Mutating a nanobody against Campylobacter thiosulfate sulfurtransferase

Target, thiosulfate sulfurtransferase from Campylobacter: MNIPNNHIVDIRRPSEWMEFGVLEGSKLITFENLNGKINPMFLPLIEQNFKKDDEIVLMCHTALRSKAAMKFLQEKGYSNVKDIKGGAYYFEKMGAKFMPYSGE

Starting nanobody (VHH): QWQLVESGGGLVQAGGSLRLSCTASGFTFSDHLIGWYRQTAGNEREWVAFIISSGTTRYADSVKGRFTISRDNAKNTVYLQMNSLKPEDTAVYYCAATFGRDYRLSWGQGTPVTVSS

Computed backbone of the complex, before any changes:
Amino acid sequence: MNIPNNHIVDIRRPSEWMEFGVLEGSKLITFENLNGKINPMFLPLIEQNFKKDDEIVLMCHTALRSKAAMKFLQEKGYSNVKDIKGGAYYFEKMGAKFMPYSGE
Amino acid sequence: QWQLVESGGGLVQAGGSLRLSCTASGFTFSDHLIGWYRQTAGNEREWVAFIISSGTTRYADSVKGRFTISRDNAKNTVYLQMNSLKPEDTAVYYCAATFGRDYRLSWGQGTPVTVSS
């Protein structure tokens, strides 16, 4: 709740959004597809939504994916990228409410 | 309702050029990420190029230096200029645009491109 939700990029896959819900106002941009490859839209969508110095807070279920996405963005010149340990669990502990996701 | 319509595909000899067009109705391109994908039989669609709302472009490694994506906002049209074509560029080319907060891709019907040797 103290992090602006529009700074949060939820890098999970759509199946995880459907199963666990999404944080209202967060940006839903998958980093890694099921085939293990980086989503080719990830970087263009980050570029569309964020300047190089903007705060970007990555949210995922696994530290492996969020750490990989952070390194990827840092290599592209994004200077203010953070990940959140615990992902969705952290936000639930802080009182955030997850909303159902239907793919609309 | 919105839709995407591709055109400009056809048969061309290796080394030749084609220009694909994608025209939108029901929405304005300048506010969306727009892209081209291509698909060969039995394979998943492969991304080719993106243009974002600011005009920044990105290309797959296999087409860098040969293909150029551009946008004409007055005509609500995105182009793919394909130069130095190779037989491996043979595919059905699809225009796609992102929609919704989850940036789901919606597709045109596709335009086939055949590059003969």

The site centers on a target helix carrying Met41, Pro44, Leu45, Glu47, Gln48 and Asn49, with loop residues including Leu23, Ser26, Leu28, Ile29, Pro40 and Tyr101. Numbering is sequential along each chain and follows no antibody scheme. All structures and binding outcomes here are computed predictions, not measurements. Each mutant is compared with its parent, the best design so far.

Problem: Binder Asp102, in CDR3, lies against target Leu28 and Tyr101 and hydrogen-bonds to the latter. What does Asp102→Pro do?

Solution: The mutant is predicted to bind far worse and is dropped. No reliable bound structure emerges. Proline cannot keep the side-chain hydrogen bond, and its ring probably restricts the loop's shape.

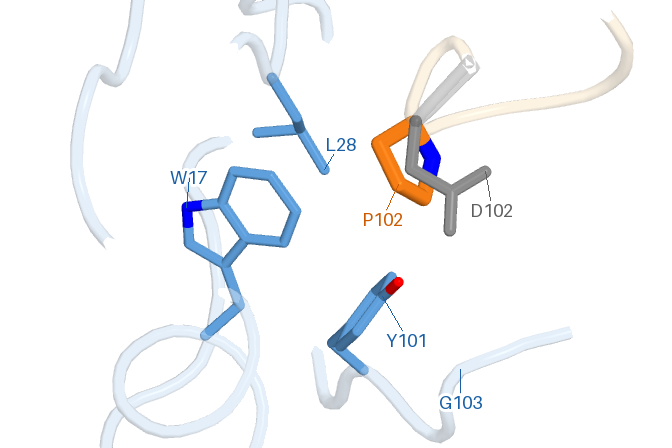
Asp102→Pro near target Leu28 and Tyr101, with the old side chain gray, the new one orange and target residues blue. Here and below, any dashes link polar atoms that lie close in one sampled model; the discussion ignores those that don't recur across predictions.

Problem: Binder Tyr103, in CDR3, rests on target Ile29 and Leu45 and hydrogen-bonds to Asn49. How does Tyr103→Trp fare?

Solution: It scores far below the parent, so tyrosine stays. The mutant's placement is uncertain, but the larger ring may not fit, and it has no hydroxyl for target Asn49.

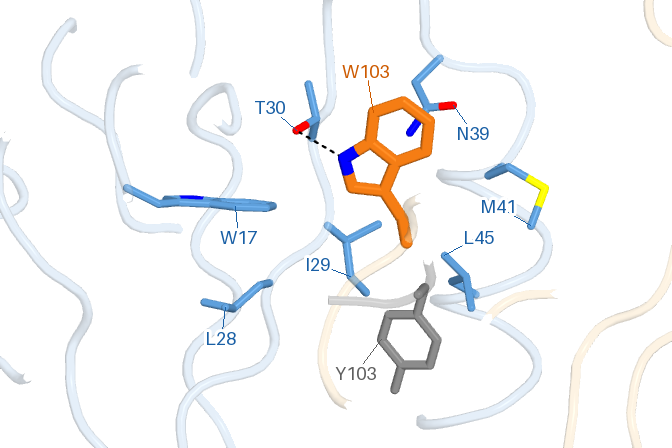
Tyr103→Trp among target Trp17, Ile29, Met41 and Leu45.

Problem: Binder Thr98, in CDR3, only grazes target Met41. What follows from Thr98→Val?

Solution: The mutation is computed to be unfavorable and is not kept. The binding geometry becomes uncertain, which so faint a contact does not explain. Valine is similar in size, so threonine's hydroxyl may support the loop.

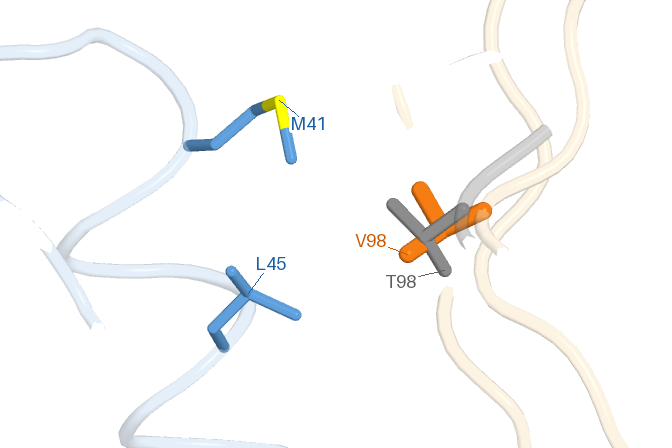
Thr98→Val beside target Met41 and Leu45.

Problem: Asp102→Gly removes the binder side chain that meets target Leu28 and hydrogen-bonds to Tyr101. What is the effect?

Solution: This mutant is predicted to bind better and becomes the parent. Gly102 only brushes target Trp17, Leu28 and Tyr101, so added contact is not the explanation. Glycine may relieve crowding, permit a better turn or spare the cost of partly burying a charge.

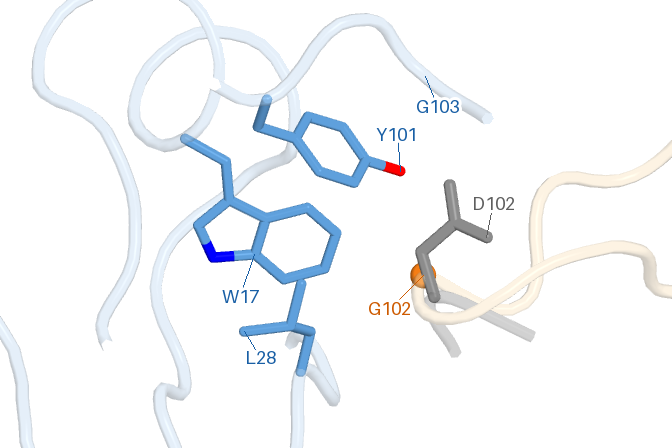
Asp102→Gly with target Trp17, Leu28 and Tyr101.

Problem: Binder Gly102 lightly touches target Trp17, Leu28 and Tyr101. What happens with Gly102→Leu?

Solution: Leucine is predicted to be very harmful, and glycine remains. No dependable complex is modelled. Despite the hydrophobic neighbors, this position seems to need smallness or flexibility.

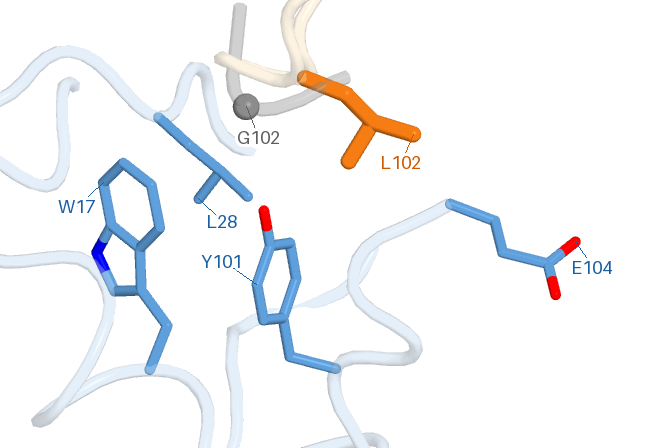
Gly102→Leu near target Trp17, Leu28 and Tyr101.

Problem: Binder Leu105, in CDR3, sits against target Met41. How does Leu105→Arg compare?

Solution: The mutant scores far below the parent and is set aside. Its contacts cannot be assigned with confidence, but a charged group is probably a poor partner for nonpolar methionine.

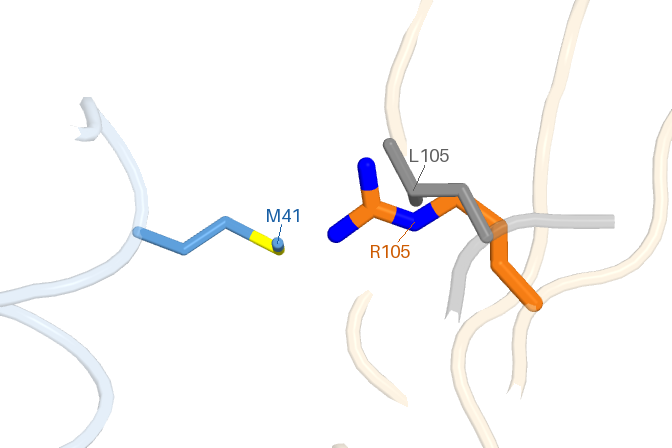
Leu105→Arg laid onto the parent's pose, beside target Met41.

Problem: Tyr103→Asn puts a short amide where the binder meets target Ile29, Leu45 and Asn49. What results?

Solution: Binding is predicted to be far worse, so the parent stands. The mutant has no well-defined placement. Asparagine can form hydrogen bonds, but it likely cannot cover the hydrophobic pair or reach as far as tyrosine.

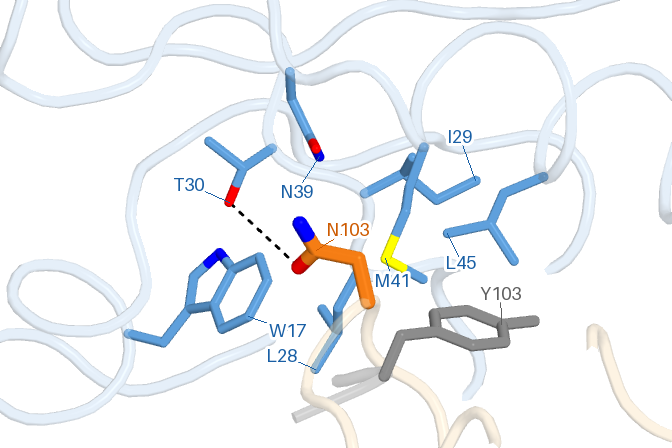
Tyr103→Asn among target Trp17, Ile29, Met41 and Leu45.

Problem: Binder Ser53, in CDR2, hydrogen-bonds to target Gln48. What does Ser53→Glu do?

Solution: It is computed to be strongly unfavorable, and serine is retained. No trustworthy arrangement is found. A longer, charged side chain may hinder the close approach to target Gln48.

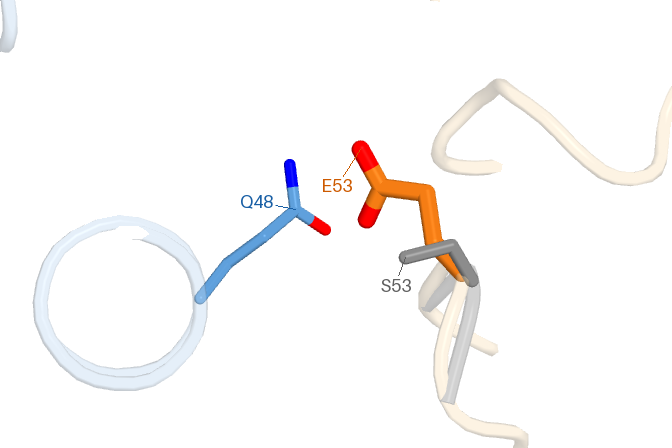
Ser53→Glu laid onto the parent's pose, beside target Gln48.

Problem: Binder His32, in CDR1, makes no consistent contact with the target. How does His32→Arg fare?

Solution: The mutant scores far above the parent and replaces it. Arg32 merely skims target Gln48, too little to explain the gain. Longer-range electrostatics or an effect on the binder's loops may contribute.

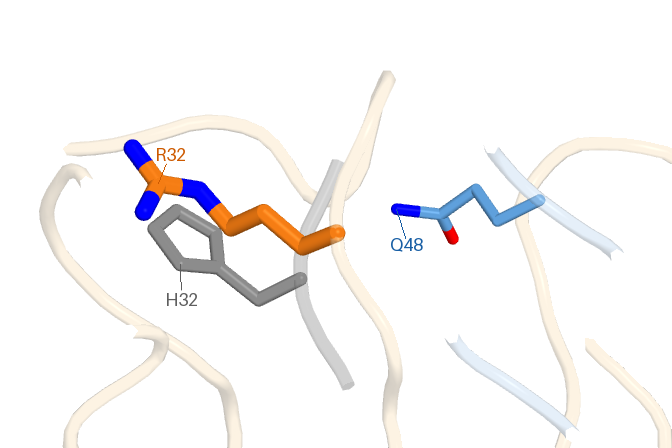
His32→Arg near target Gln48.

Problem: Binder Arg101, in CDR3, hydrogen-bonds to the backbone of target Leu23 and Ser26 and to the Ser26 side chain, while lying against Leu28. What follows from Arg101→His?

Solution: The mutation is predicted to be very harmful and is discarded. The modelled complex is unreliable. Histidine probably lacks the reach and the array of hydrogen-bond donors that arginine offers this loop.

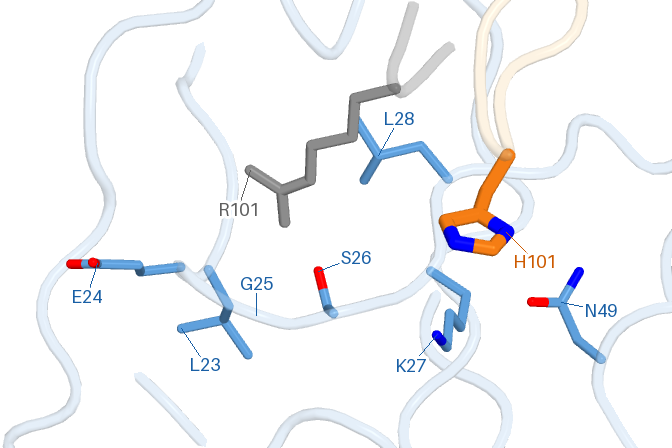
Arg101→His laid onto the parent's pose, with target Leu23, Ser26 and Leu28.

Problem: Binder Gly102 still just grazes target Trp17, Leu28 and Tyr101. What does Gly102→Leu do in a parent carrying Arg32?

Solution: Predicted binding is again far worse, with no clear placement, and glycine stays. The same result in both parents suggests a local constraint on the loop.

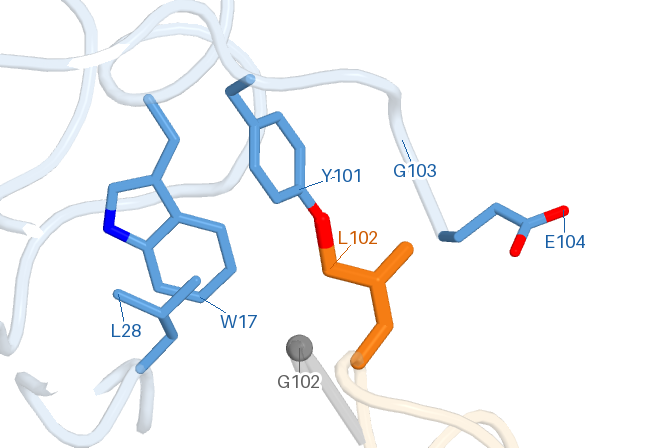
Gly102→Leu with target Trp17, Leu28, Tyr101 and Gly103.

Problem: In this parent, binder Ser53 forms a backbone hydrogen bond with target Gln48. How does Ser53→Glu fare here?

Solution: It scores far below the parent and is dropped. This time the contacts can be read: Glu53 hardly meets target Gln48 and the hydrogen bond is gone, consistent with a need for a small residue.

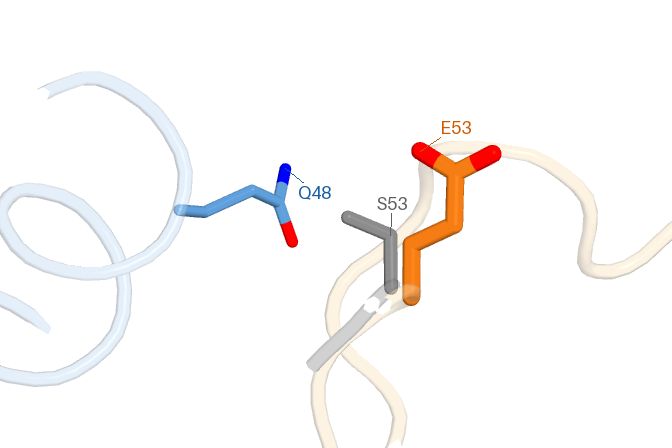
Ser53→Glu next to target Gln48.

Problem: Binder Arg32 makes only glancing contact with target Gln48. What happens with Arg32→Met?

Solution: Methionine is computed to be highly unfavorable, leaving the binding mode unresolved, and arginine is kept. Since methionine is long but neutral, and histidine is mostly uncharged, positive charge may be what matters. The contacts alone do not settle this.

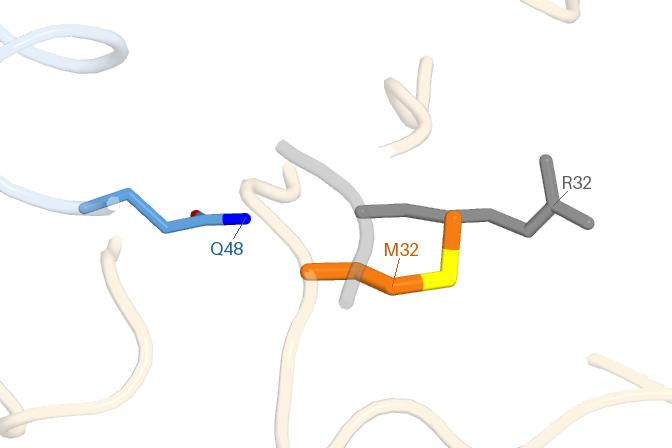
Arg32→Met near target Gln48.

Problem: Binder Arg58, in CDR2, lies on target Leu43 and Pro44 and forms a salt bridge with Glu47. What is the effect of Arg58→Tyr?

Solution: The mutation is predicted to be helpful and is carried forward. Tyr58 rests against target Pro44 and Glu47 and hydrogen-bonds to the latter, while binder Leu33 and Phe50 lose their packing with Pro44. A fairly rigid ring with a polar tip may suit this surface better than a flexible charged chain.

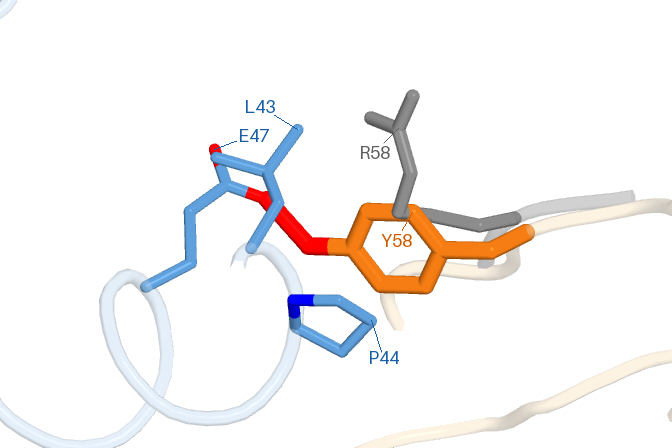
Arg58→Tyr with target Leu43, Pro44 and Glu47.

Problem: Binder Tyr58 now covers target Pro44 and hydrogen-bonds to Glu47. How does Tyr58→Glu compare?

Solution: This mutant is predicted to bind worse, so tyrosine remains. Glu58 loses those contacts and sits near target Glu47, where the like charges probably repel. Binder Leu33 regains target Pro44, but binder Ser53 loses its packing against target Gln48.

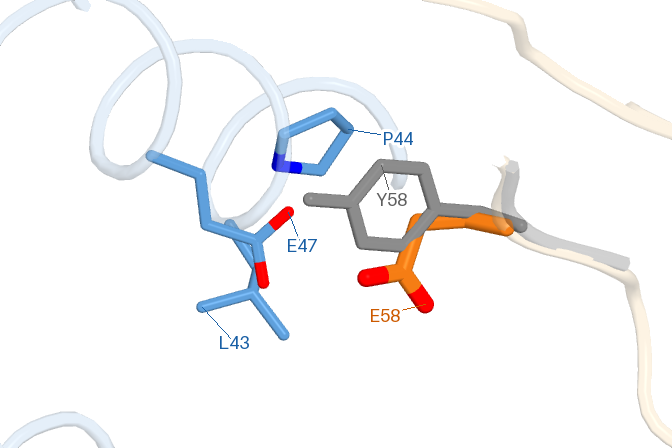
Tyr58→Glu beside target Leu43, Pro44 and Glu47.

Problem: Binder Leu33, in CDR1, nestles against target Met41 and Leu45. What does Leu33→Tyr do?

Solution: It scores far below the parent and is not kept. Tyr33 touches target Leu45 and Gln48 and hydrogen-bonds to the latter, but leaves Met41. Binder Ile52 also loses its packing with target Pro44, Glu47 and Gln48. The larger ring likely pushes CDR2 off the helix, costing more than the new bond repays.

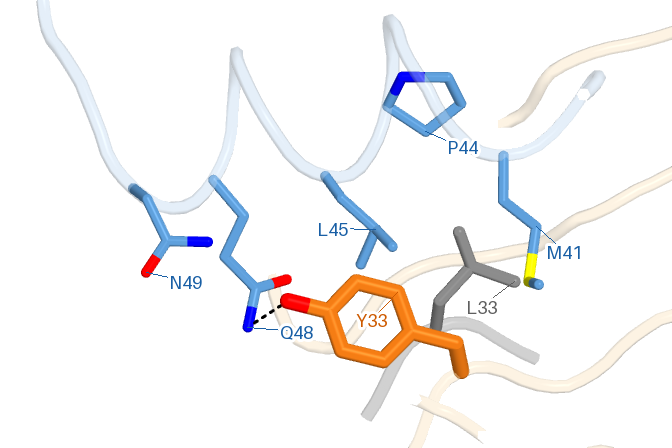
Leu33→Tyr among target Met41, Pro44, Leu45 and Gln48.

Problem: Binder Ile52, in CDR2, lies across target Pro44, Glu47 and Gln48. What follows from Ile52→Thr?

Solution: The mutation is predicted to be harmless but no real gain, so the parent stands. Thr52 keeps target Pro44 and Gln48 and hydrogen-bonds to Glu47. Binder Ser54 gains a hydrogen bond to Glu47 as binder Tyr58 loses its own. Binder Leu33 and Phe50 regain target Pro44, while binder Ser53 stops packing against Gln48. These exchanges apparently cancel.

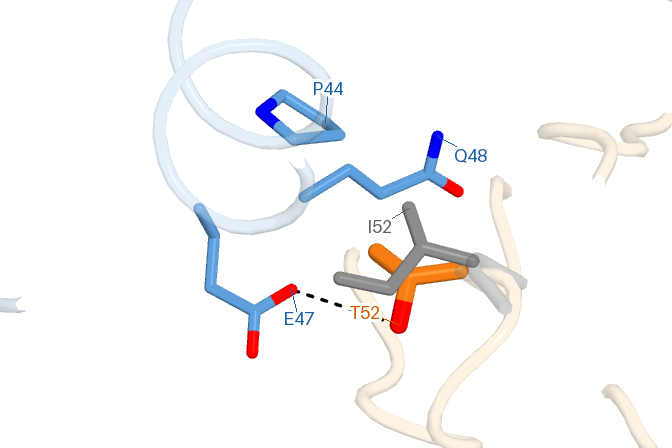
Ile52→Thr with target Pro44, Glu47 and Gln48.

The best design of the series carries His32→Arg, Arg58→Tyr and Asp102→Gly. It is predicted to bind far better than the start, with a confidently modelled interface.

Final nanobody: QWQLVESGGGLVQAGGSLRLSCTASGFTFSDRLIGWYRQTAGNEREWVAFIISSGTTYYADSVKGRFTISRDNAKNTVYLQMNSLKPEDTAVYYCAATFGRGYRLSWGQGTPVTVSS

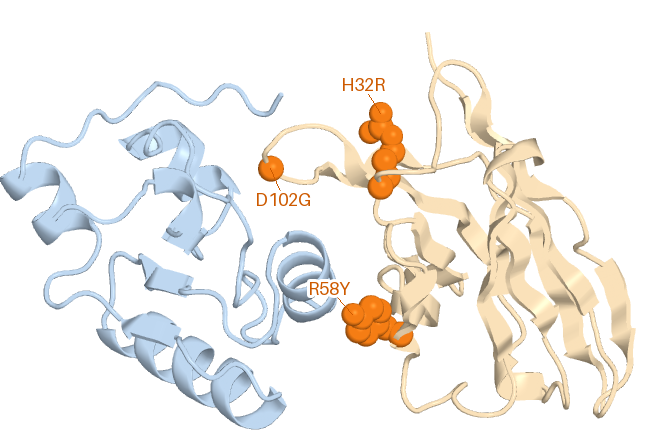
The final complex, with the target pale blue, the binder pale orange and binder Arg32, Tyr58 and Gly102 as orange spheres.

The predictions favor a binder that covers the target helix with closely fitted hydrophobic side chains: Leu33 and Leu105 on target Met41, and Tyr103 on target Ile29 and Leu45 with a hydrogen bond to Asn49. Binder Trp47 and Phe50 cover target Pro40, though neither is varied here. For polar contacts, the predictions favor Arg101 at the target's Leu23 and Ser26, a small Ser53 at target Gln48, and Tyr58 at target Glu47. Binder position 52 accepts isoleucine or threonine, while positions 32 and 102 prefer arginine and glycine, respectively, despite little direct contact.

On the binder, the predictions disfavor glutamate at 53 or 58, arginine at 105, larger side chains at 33 or 103, shorter ones at 101 or 103, proline or leucine at 102, valine at 98, and loss of the arginine at 32.